# Reading an antibody interface one change at a time: Citrobacter glycosyltransferase

The target is a glycosyltransferase family 2 protein from Citrobacter, possibly one domain of it. The binder is an antibody Fv, a heavy-chain and a light-chain variable domain.

Target sequence: MDTPFLLSVIIPCYNCQDYIYECLQSVSSQIDDSVEIIVINDGSTDNSLKEIELFISENKNKSIKLITQTNQGVSAARNTGIDVCSGKYLAFLDGDDLWDSTFWEKINPTLVMLPTY

Starting binder sequence: VH: EVQLQESGPSLVKPSQTLSLTCSVTGDSITRFAWSWIRKFPGNKLEYMGYISRRGRTHYHPSLKSRISITRDTSKNQYYLQLNSVTTEDTATYYCARFLEPYWGQGTSVTVSS VL: DIVLTQSPATLSVTPGDSVSLSCRASQSISISLHWYQQKSHESPRLLIKYADILASGIPSRFSGSGSGTDFTLSINSVETEDFGMYFCQQDLSLYLTFGGGTKLEIK

Structure prediction before any mutation:
């Protein structure tokens, strides 16, 4: 049965080969099945795409969408993510940044409490 | 669960505009992006375009001059218009949730004199 | 457009046979290759996503492999309900394309 995602984490990536894997890991290590990851590869010319490919192959139990576009800048990449995601709520994380290890623990109760009891 | 149902004419004359409706139930169409896909005789599938959660459209370049995808959020419906059809537009037309495996049943359209 | 070429066009087999279906991309699509099954008068059904991840509810006799330009769908011990059309589909970019299909039919 189709269960809508609670949260979409939109991750724009441009030439982040040195950061993107641990960026993705910082999200995937905390989340549950209610969260999807949306990676927008904004026309990277380095090994960013190969790092994302490796991450997906090693994290088959996570819901990940990968979209590649010609380089249009971070705002365009974020807009692509917004347009194709399916989460009730959205979060943005740049491909060279990390979630704090307690991020999902802190935000998840708030998002769940927003629906009516 | 989200369900999709195509409706529209089964026969359209050459040079006319093909107009199809996708009725969506189970969630608001503003939650997802929605696409049109067609299957030609001989089983060739072609992605046509989508309308995003925010109402922005993306069209395959080969169709850009003839295609329009719109929606009516109050009716929870989205639409395909394909202008200036020829017999080469004869196909089964599907509505589908974009990048997700949720397809309507399909509606057969024949373009013929 | 990224062209996906499927081969063979038709496979005729007896239930219990194992088969492999090929999809070749005109340029690298990384792992952004998905496999669908379509039976007569039905909508396409997702089998495999991202080259080798089994979709929910799909029997384990289906498997996928490949990356870059060469991809394979394998069916171990074909069952009678498996006959129909098989399509590969790529979504590396937002300009989705589909392969021409392989028809799996009873011998």
């Amino acid at each position: 049965m189709d269960t809508p995602f609670l949260l979409s984490v939109i991750i724009p990536c441009y030439n982040c080969q040195d950061y993107i894997y641990e960026c993705l890991q910082s999200v995937s290590s905390q989340i549950d099945d209610s969260v999807e990851i949306i990676v927008i590869n904004d026309g990277s010319t380095d090994n960013s795409l190969k790092e994302i490919e490796l991450f997906i192959s090693e994290n088959k139990n996570k819901s990940i969408k990968l979209i590649t576009q010609t380089n249009q800048g971070v705002s365009a990449a974020r807009n692509t993510g917004i347009d194709v995601c399916s989460g009730k709520y959205l979060a943005f994380l740049d491909g060279d940044d990390l979630w704090d290890s307690t991020f999902w623990e802190k935000i998840n109760p708030t998002l769940v409490m927003l629906p009516t009891y | 669960e989200v369900q999709l149902q195509e409706s529209g004419p089964s026969l359209v004359k050459p040079s006319q505009t093909l107009s199809l409706t996708c009725s969506v139930t189970g969630d608001s169409i503003t939650r997802f992006a929605w696409s049109w896909i067609r299957k030609f005789p001989g089983n060739k599938l072609e992605y046509m375009g989508y309308i995003s959660r925010r109402g922005r459209t993306h069209y395959h370049p080969s169709l850009k001059s003839r295609i329009s995808i719109t929606r009516d959020t109050s009716k929870n419906q989205y639409y395909l218009q394909l202008n200036s059809v020829t017999t080469e537009d004869t196909a089964t037309y599907y509505c589908a949730r974009f990048l997700e495996p949720y397809w309507g049943q399909g509606t057969s359209v024949t373009v013929s004199s | 457009d990224i062209v996906l070429t499927q081969s063979p066009a038709t496979l005729s087999v007896t239930p219990g046979d194992s088969v492999s279906l090929s999809c070749r991309a005109s340029q690298s699509i990384s792992i952004s290759l998905h496999w669908y099954q379509q039976k007569s008068h039905e909508s396409p059904r997702l089998l495999i996503k991202y080259a080798d991840i089994l979709a929910s509810g799909i029997p384990s006799r289906f498997s996928g492999s490949g990356s870059g330009t060469d991809f394979t769908l394998s069916i171990n011990s074909v069952e009678t309900e498996d006959f129909g059309m098989y399509f590969c589909q790529q979504d590396l970019s937002l300009y989705l394309t589909f392969g021409g299909g392989t028809k799996l039919e009873i011998k």

Every structure and every binding outcome here is computed; none is measured. Residues are numbered sequentially along each chain.

Where does the antibody sit? In the model, the heavy-chain covers the target's first residues, Lys65 and Ile67, and the stretch from Asn79 to Lys88. Its arginines 53, 54 and 56 crowd around target Asp83 and Cys85, while its third loop offers Phe98, Leu99 and Glu100 to Val84, Ile67 and Lys65. The light-chain covers a helix bearing Leu49, Glu53 and Ile56, then reaches Lys60 and the strand from Ile64 to Thr68. So the surface mixes acidic, basic and greasy patches. Which binder residues matter? We change them and see, always comparing with the current lead, which at first is the starting design.

## Heavy-chain Arg31 to Ile

How should we classify the effect on predicted binding of changing Arg31 to Ile, in the first heavy-chain loop? Essentially unchanged, so the current lead stays. Arg31 hydrogen-bonds to the backbone of target Ser86 and lies against Lys88. Ile31 gives that up and rests on target Pro4, where Phe32 joins it. A greasy contact plausibly makes up for the lost polar one.

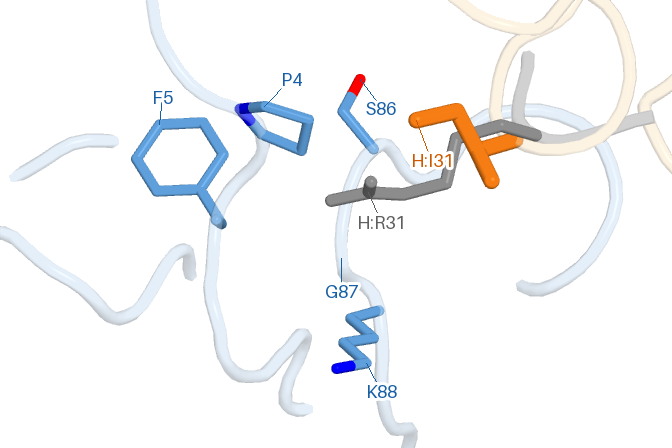
Heavy-chain Arg31 to Ile, with the old side chain in gray, the new one in orange and target residues Pro4, Phe5, Ser86, Gly87 and Lys88 in blue. Each close-up shows one of several predicted models, with close polar atoms joined by dashes; the text follows the consensus of the predictions, so the two can differ.

## Heavy-chain Phe98 to Ile

How does the Phe98 to Ile variant, changed in the third heavy-chain loop, compare with the current lead in predicted affinity? It matches it closely, and is not carried forward. Phe98 packs against target Val84; Ile98 makes no steady contact. Neighbouring Leu99 now also touches Lys65, and Arg53 gains contact with Asp83. These gains may offset the loss, and the aromatic ring looks dispensable here.

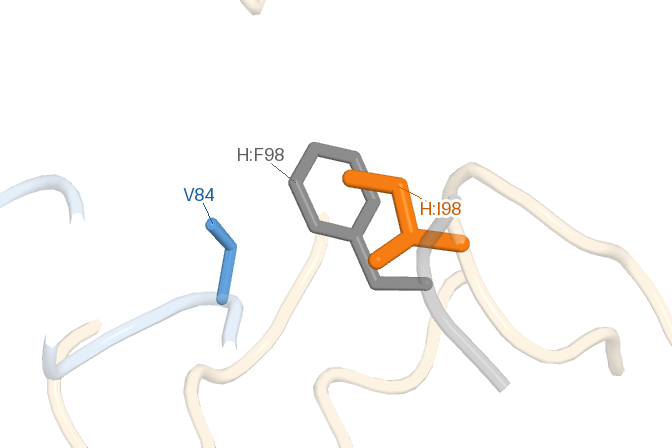
Heavy-chain Phe98 to Ile, beside target Val84.

## Light-chain Ser32 to Gly

Would changing Ser32 to Gly, in the first light-chain loop, hurt the predicted grip on the target? Yes, and by a large margin; the current lead stands. Yet Ser32 only grazes target Leu66, and Gly32 simply loses that touch, while two contacts appear elsewhere. The contacts do not account for so big a drop. Glycine is the most flexible residue, so a less settled loop is one possible reason.

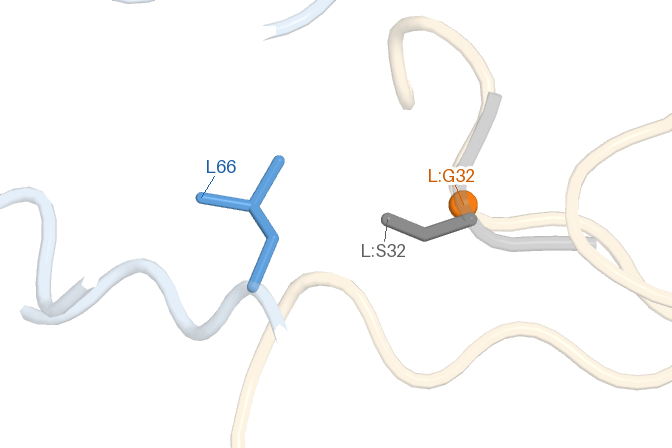
Light-chain Ser32 to Gly, near target Leu66.

## Heavy-chain Ala33 to Pro

How would we characterise the effect of changing Ala33 to Pro, at the end of the first heavy-chain loop? Favourable: predicted binding improves, and this variant becomes the current lead. Ala33 makes only a glancing contact with target Asp83. Pro33 is larger and packs on Val84, while Phe98 lets go of that same valine. The likely reason is that a compact nonpolar side chain suits a nonpolar neighbour.

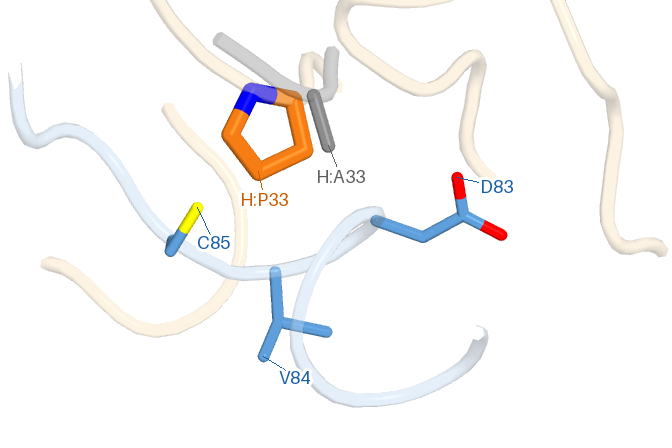
Heavy-chain Ala33 to Pro, with target Asp83, Val84 and Cys85.

## Light-chain Tyr50 to Lys

Would changing Tyr50 to Lys, in the second light-chain loop, compromise the modelled hold on the target? Yes, it likely does, and the current lead is kept. Tyr50 does two jobs: it packs on target Ile56 and hydrogen-bonds to the backbone of Leu66. Lys50 bonds to the backbone of Ile64 instead, but no longer packs on Ile56. Losing that aromatic packing probably costs more than the new bond returns.

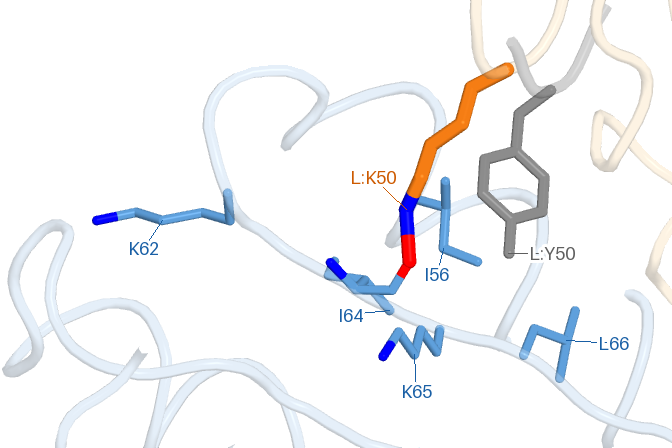
Light-chain Tyr50 to Lys, with target Ile56, Lys62, Ile64, Lys65 and Leu66.

## Heavy-chain Tyr50 to Val

The heavy-chain has a Tyr50 too, at the edge of its second loop. Does changing it to Val increase, decrease or leave unchanged the predicted binding? It is about unchanged, so the current lead remains. This tyrosine only brushes target Asp83 and Val84, and Val50 has no steady contact at all. With so little at stake, a small effect is unsurprising.

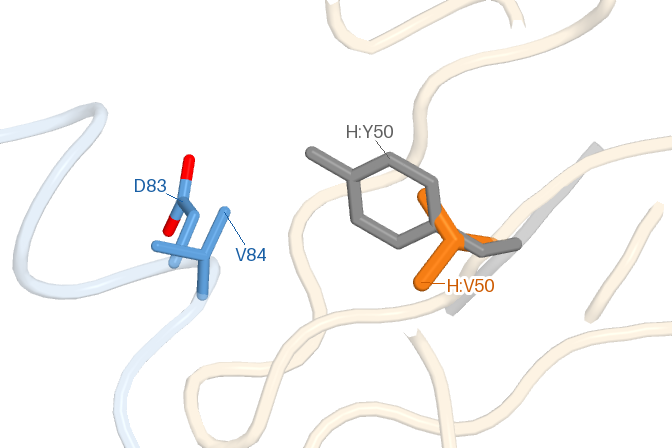
Heavy-chain Tyr50 to Val, near target Asp83 and Val84.

## Light-chain Ser93 to Arg

How does the Ser93 to Arg variant, in the third light-chain loop, compare with the current lead in predicted affinity? It falls short, and is set aside. Ser93 just touches target Thr68; Arg93 just touches Thr68 and Gln69. The longer, charged side chain thus finds no firm partner. Its bulk and charge may be a burden without a reward, though the contacts alone do not show why.

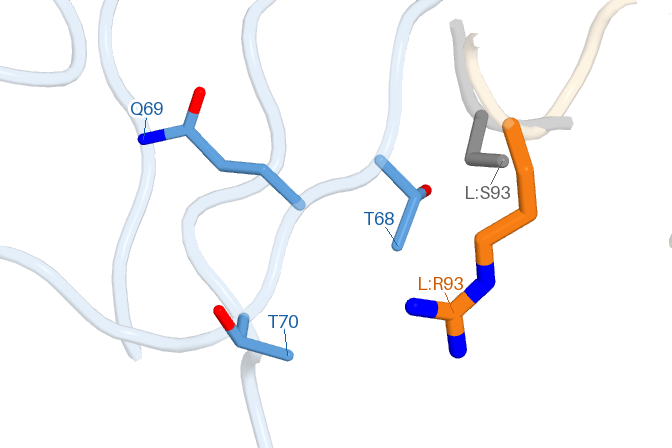
Light-chain Ser93 to Arg, with target Thr68, Gln69 and Thr70.

## Heavy-chain Pro33 to Arg with Arg97 to Asn

Two changes arrive together, in the first and third heavy-chain loops. Would Pro33 to Arg with Arg97 to Asn hurt the predicted grip? Yes, it is weaker, and the current lead holds. Arg33 gains hydrogen bonds to Ser86 and to the backbone of Val84 and Cys85, but sits near target Lys65, also positive. Asn97 packs on Met1 and gives up the salt bridge Arg97 makes with Asp2. Like charges on one side and a lost charge pair on the other could both contribute; the pair cannot be separated.

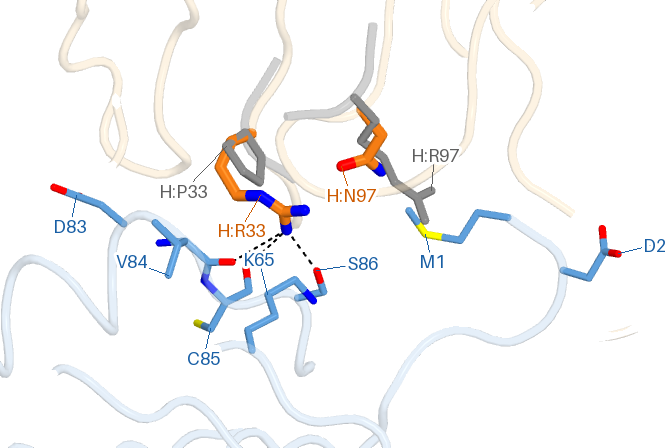
Heavy-chain Pro33 to Arg and Arg97 to Asn, with target Met1, Asp2, Lys65, Asp83, Val84, Cys85 and Ser86.

## Heavy-chain Arg31 to Lys with light-chain Ile31 to Val

Each chain has a residue 31 in its first loop. How would we characterise Arg31 to Lys on the heavy-chain with Ile31 to Val on the light-chain? Unfavourable: predicted binding suffers, and the lead is unchanged. In the lead, heavy-chain Arg31 hydrogen-bonds to the backbone of target Phe5 and packs on Lys88; Lys31 only skims Cys85 and Ser86. Light-chain Ile31 packs on Glu53 and Ile56, whereas the smaller Val31 keeps only Glu53. Heavy-chain position 31 already tolerated Ile, so the shortened light-chain residue may share the blame, but this trial cannot settle it.

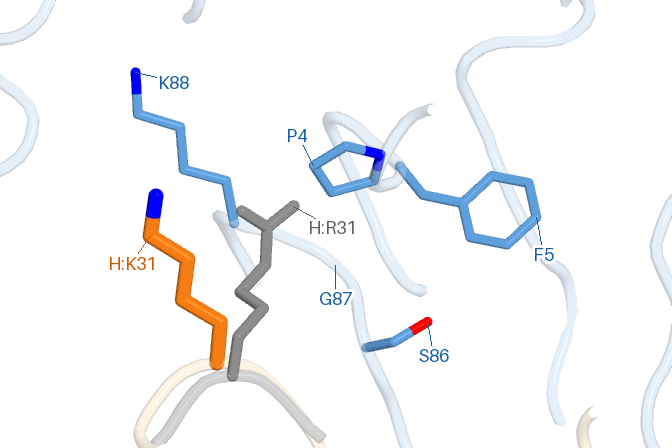
Heavy-chain Arg31 to Lys, with target Pro4, Phe5, Ser86, Gly87 and Lys88.

## Heavy-chain Leu99 to Lys with Tyr102 to Phe

Both of these lie in the third heavy-chain loop. Would Leu99 to Lys with Tyr102 to Phe compromise the predicted hold? Yes, it likely does, so neither is kept. Leu99 packs on target Ile67 and Val84; Lys99 keeps Ile67 and loses Val84. Phe102 still packs on Asp2, as Tyr102 does. A charged side chain is a poorer match for a greasy patch, which makes Lys99 the likelier culprit, though the two were not tested apart.

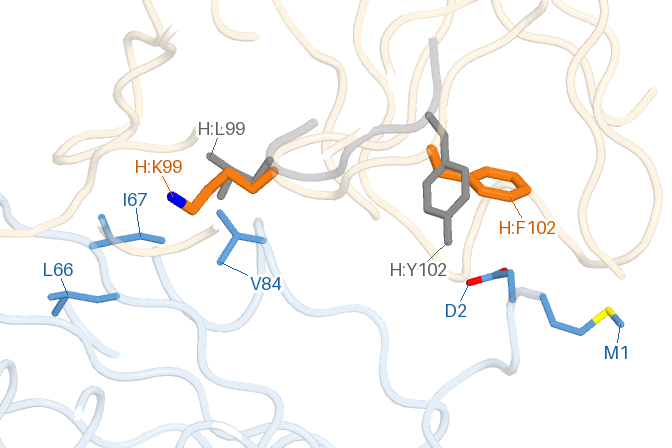
Heavy-chain Leu99 to Lys and Tyr102 to Phe, with target Met1, Asp2, Leu66, Ile67 and Val84.

## Light-chain Asp91 to Ile

How should we classify the effect of changing Asp91 to Ile, in the third light-chain loop? Predicted binding decreases sharply, and the current lead stays. Asp91 merely grazes target Leu66 and Ile67, and Ile91 still grazes Leu66. Elsewhere, heavy-chain Arg31 loses its bond to Phe5, while two packing contacts appear. Nothing here explains a drop of this size. Perhaps the aspartate's charge matters within the antibody itself, but the contacts cannot tell us.

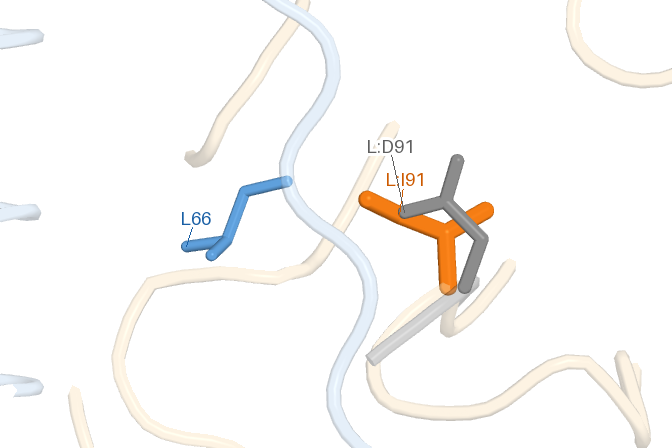
Light-chain Asp91 to Ile, near target Leu66.

## Heavy-chain Arg53 to Leu with light-chain Leu92 to Asp

How does a variant with Arg53 to Leu, in the second heavy-chain loop, and Leu92 to Asp, in the third light-chain loop, compare with the current lead? It falls far short in predicted affinity, and is dropped. Arg53 packs on target Cys85 and hydrogen-bonds to the backbone of Gly87; Leu53 retains only the packing. Leu92 packs on Thr68 and pairs with it backbone to backbone; Asp92 retains only the pairing. Nearby, Ser52 and Arg54 lose hydrogen bonds to Asp83 and Asn79. Both changes remove contacts, so the loss belongs to the pair.

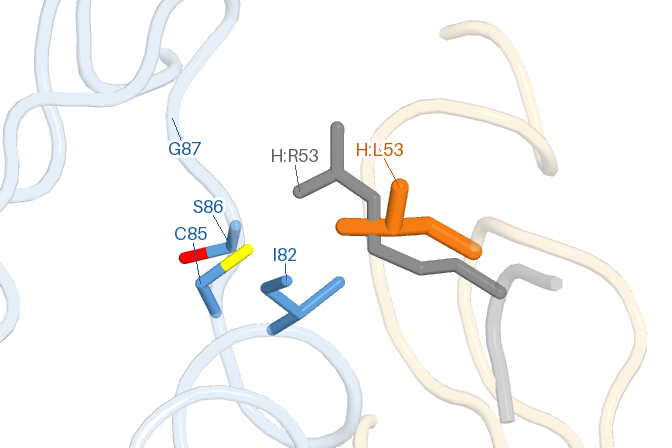
Heavy-chain Arg53 to Leu, with target Ile82, Cys85, Ser86 and Gly87.

## Heavy-chain Arg31 to Glu

Back to heavy-chain position 31, now alone and with its charge reversed. Would Arg31 to Glu hurt the predicted grip? No, binding should hold about steady, and the current lead is retained. The bond to the Phe5 backbone and the packing on Lys88 both go, leaving Glu31 with light touches on Pro4, Cys85 and Ser86. Ile was tolerated here as well, so the arginine's contacts seem to contribute little.

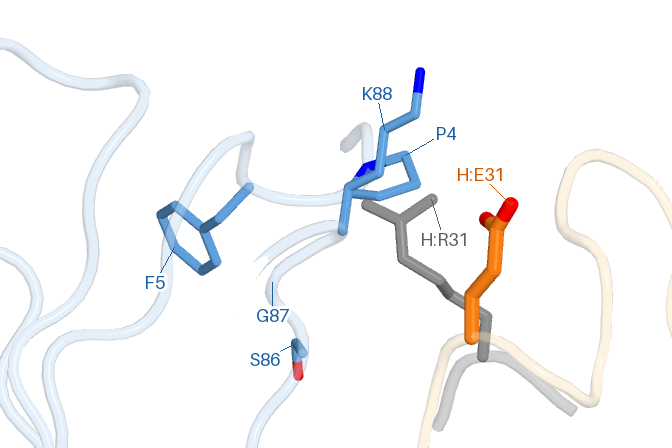
Heavy-chain Arg31 to Glu, with target Pro4, Phe5, Ser86, Gly87 and Lys88.

## Light-chain Ile31 to Asp with Tyr50 to Trp

How would we characterise Ile31 to Asp with Tyr50 to Trp, in the first and second light-chain loops? Strongly unfavourable: predicted binding suffers badly, and the lead stays put. Ile31 packs on target Glu53 and Ile56; Asp31 barely reaches Glu53, which is also acidic. Trp50 packs on Ile56 and Leu66, but lacks Tyr50's hydrogen bond to the Leu66 backbone. An acid facing an acid is an obvious suspect, yet the tryptophan may contribute too.

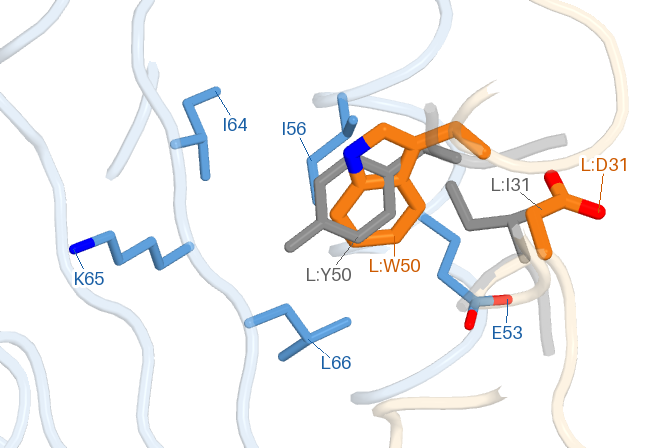
Light-chain Ile31 to Asp and Tyr50 to Trp, with target Glu53, Ile56, Ile64, Lys65 and Leu66.

## Heavy-chain Arg53 to Ala with light-chain Asp52 to Trp

Would Arg53 to Ala on the heavy-chain with Asp52 to Trp on the light-chain, both in second loops, compromise the modelled hold? Yes, likely so, and the current lead survives. Ala53 barely touches Cys85 and cannot replace the bond to the Gly87 backbone. Trp52 packs on target Ser57 but abandons Asp52's salt bridge with Lys60. Arg54 also loses its salt bridge with Asp83. Fewer charge pairs is a reasonable explanation, with the credit still shared.

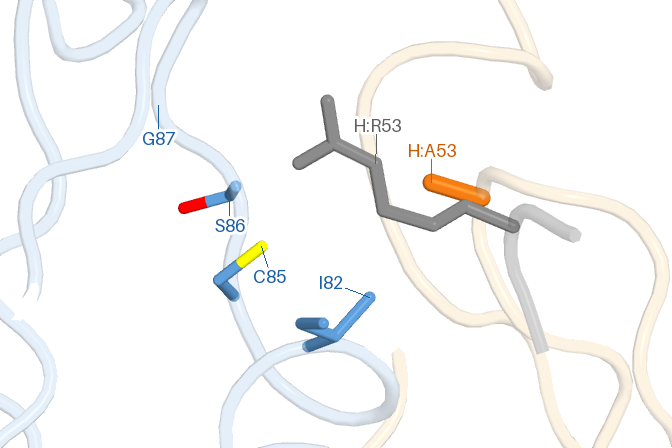
Heavy-chain Arg53 to Ala, with target Ile82, Cys85, Ser86 and Gly87.

## Heavy-chain Tyr102 to Leu

Does Tyr102 to Leu, late in the third heavy-chain loop, increase, decrease or leave unchanged the predicted binding? It is about unchanged, and the current lead is kept. Tyr102 packs on target Asp2; Leu102 scarcely meets it. That packing therefore seems to be worth little.

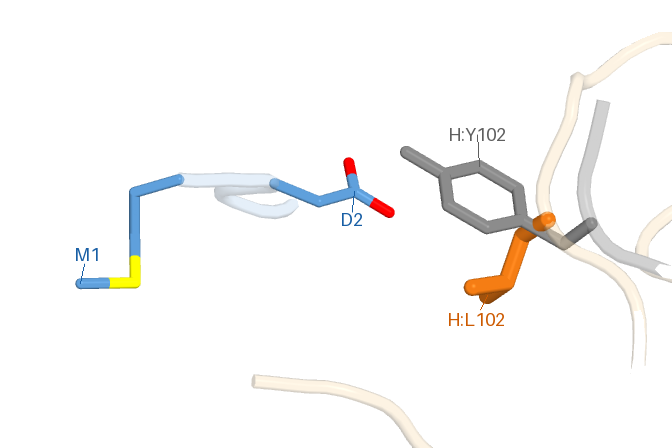
Heavy-chain Tyr102 to Leu, with target Met1 and Asp2.

## Heavy-chain Phe98 to Arg

Phe98 returns, this time exchanged for a charged residue. How does the Phe98 to Arg variant compare with the current lead? Its predicted affinity is far lower, and it goes no further. In the lead, Phe98 only skims Val84, so little contact is lost there. But Arg98 lies close to target Lys65, and two positive charges repel. Ile was tolerated at this position, which suggests that the trouble is the charge, not the missing ring.

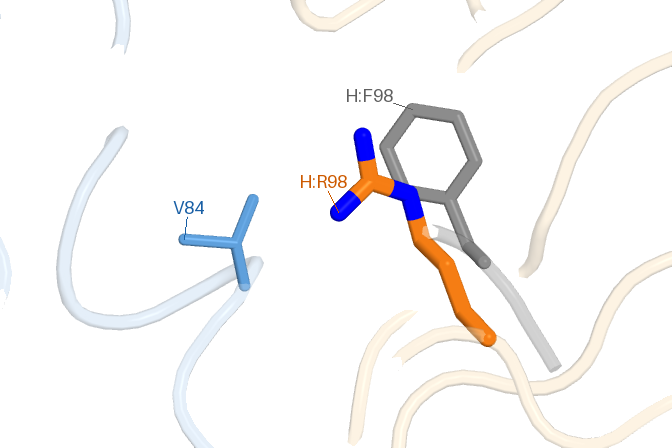
Heavy-chain Phe98 to Arg, near target Val84.

## Heavy-chain Phe32 to Tyr with light-chain Ser93 to Thr

Would Phe32 to Tyr, in the first heavy-chain loop, with Ser93 to Thr, in the third light-chain loop, hurt the predicted grip? No, it improves it, and the pair becomes the current lead. The listed contacts hardly move: Tyr32 packs on target Ser86 as Phe32 does, and Thr93 touches Thr68 as lightly as Ser93. Both changes are modest in size and add no charge, but the contacts do not explain the gain or divide it between them.

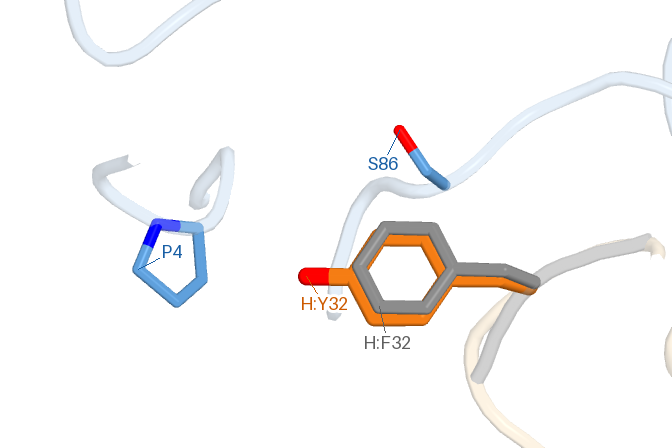
Heavy-chain Phe32 to Tyr, with target Pro4 and Ser86.

## The final design

The best design overall carries heavy-chain Ala33 to Pro and Phe32 to Tyr, with light-chain Ser93 to Thr. It is predicted to bind better than the starting design, and its modelled interface is confident.

Final binder sequence: VH: EVQLQESGPSLVKPSQTLSLTCSVTGDSITRYPWSWIRKFPGNKLEYMGYISRRGRTHYHPSLKSRISITRDTSKNQYYLQLNSVTTEDTATYYCARFLEPYWGQGTSVTVSS VL: DIVLTQSPATLSVTPGDSVSLSCRASQSISISLHWYQQKSHESPRLLIKYADILASGIPSRFSGSGSGTDFTLSINSVETEDFGMYFCQQDLTLYLTFGGGTKLEIK

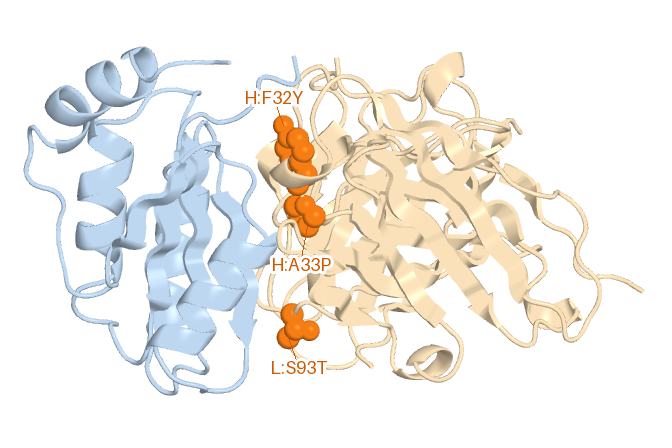
The whole final complex, with the target in pale blue, the binder in pale orange and the side chains that differ from the start as orange spheres.

## What does this target want from a binder?

Around target Val84 and Ile67, the predictions favor compact, uncharged heavy-chain side chains. Pro33 helps on its own, and position 98 accepts Ile but not Arg. Leu99 is best left nonpolar, though its lysine was tried only alongside another change. Target Lys65 lies close by, so added positive charge is the thing to avoid; Glu100 already pairs with it.

Around Asp83 and Cys85, the model relies on Ser52 and the arginines at 53, 54 and 56. Keeping Arg53 is prudent, but both of its replacements came with a light-chain partner, so its own worth is unproven.

On the light-chain, Tyr50 is the clearest anchor: an aromatic ring for Ile56 plus a hydrogen bond to the Leu66 backbone, and lysine cannot stand in for it. Ile31 should probably stay greasy and full-sized, and Asp52 and Leu92 probably deserve keeping, all on evidence from paired changes. Ser32 and Asp91 warn us differently: they hardly touch the target, yet changing either is predicted to cost a great deal. At position 93, arginine is unfavorable, while threonine is acceptable in a winning pair.

Where is there freedom? Heavy-chain positions 31, 50 and 102 each tolerate a lone substitution with little predicted change, so they are the places to explore, with real binding still to be tested.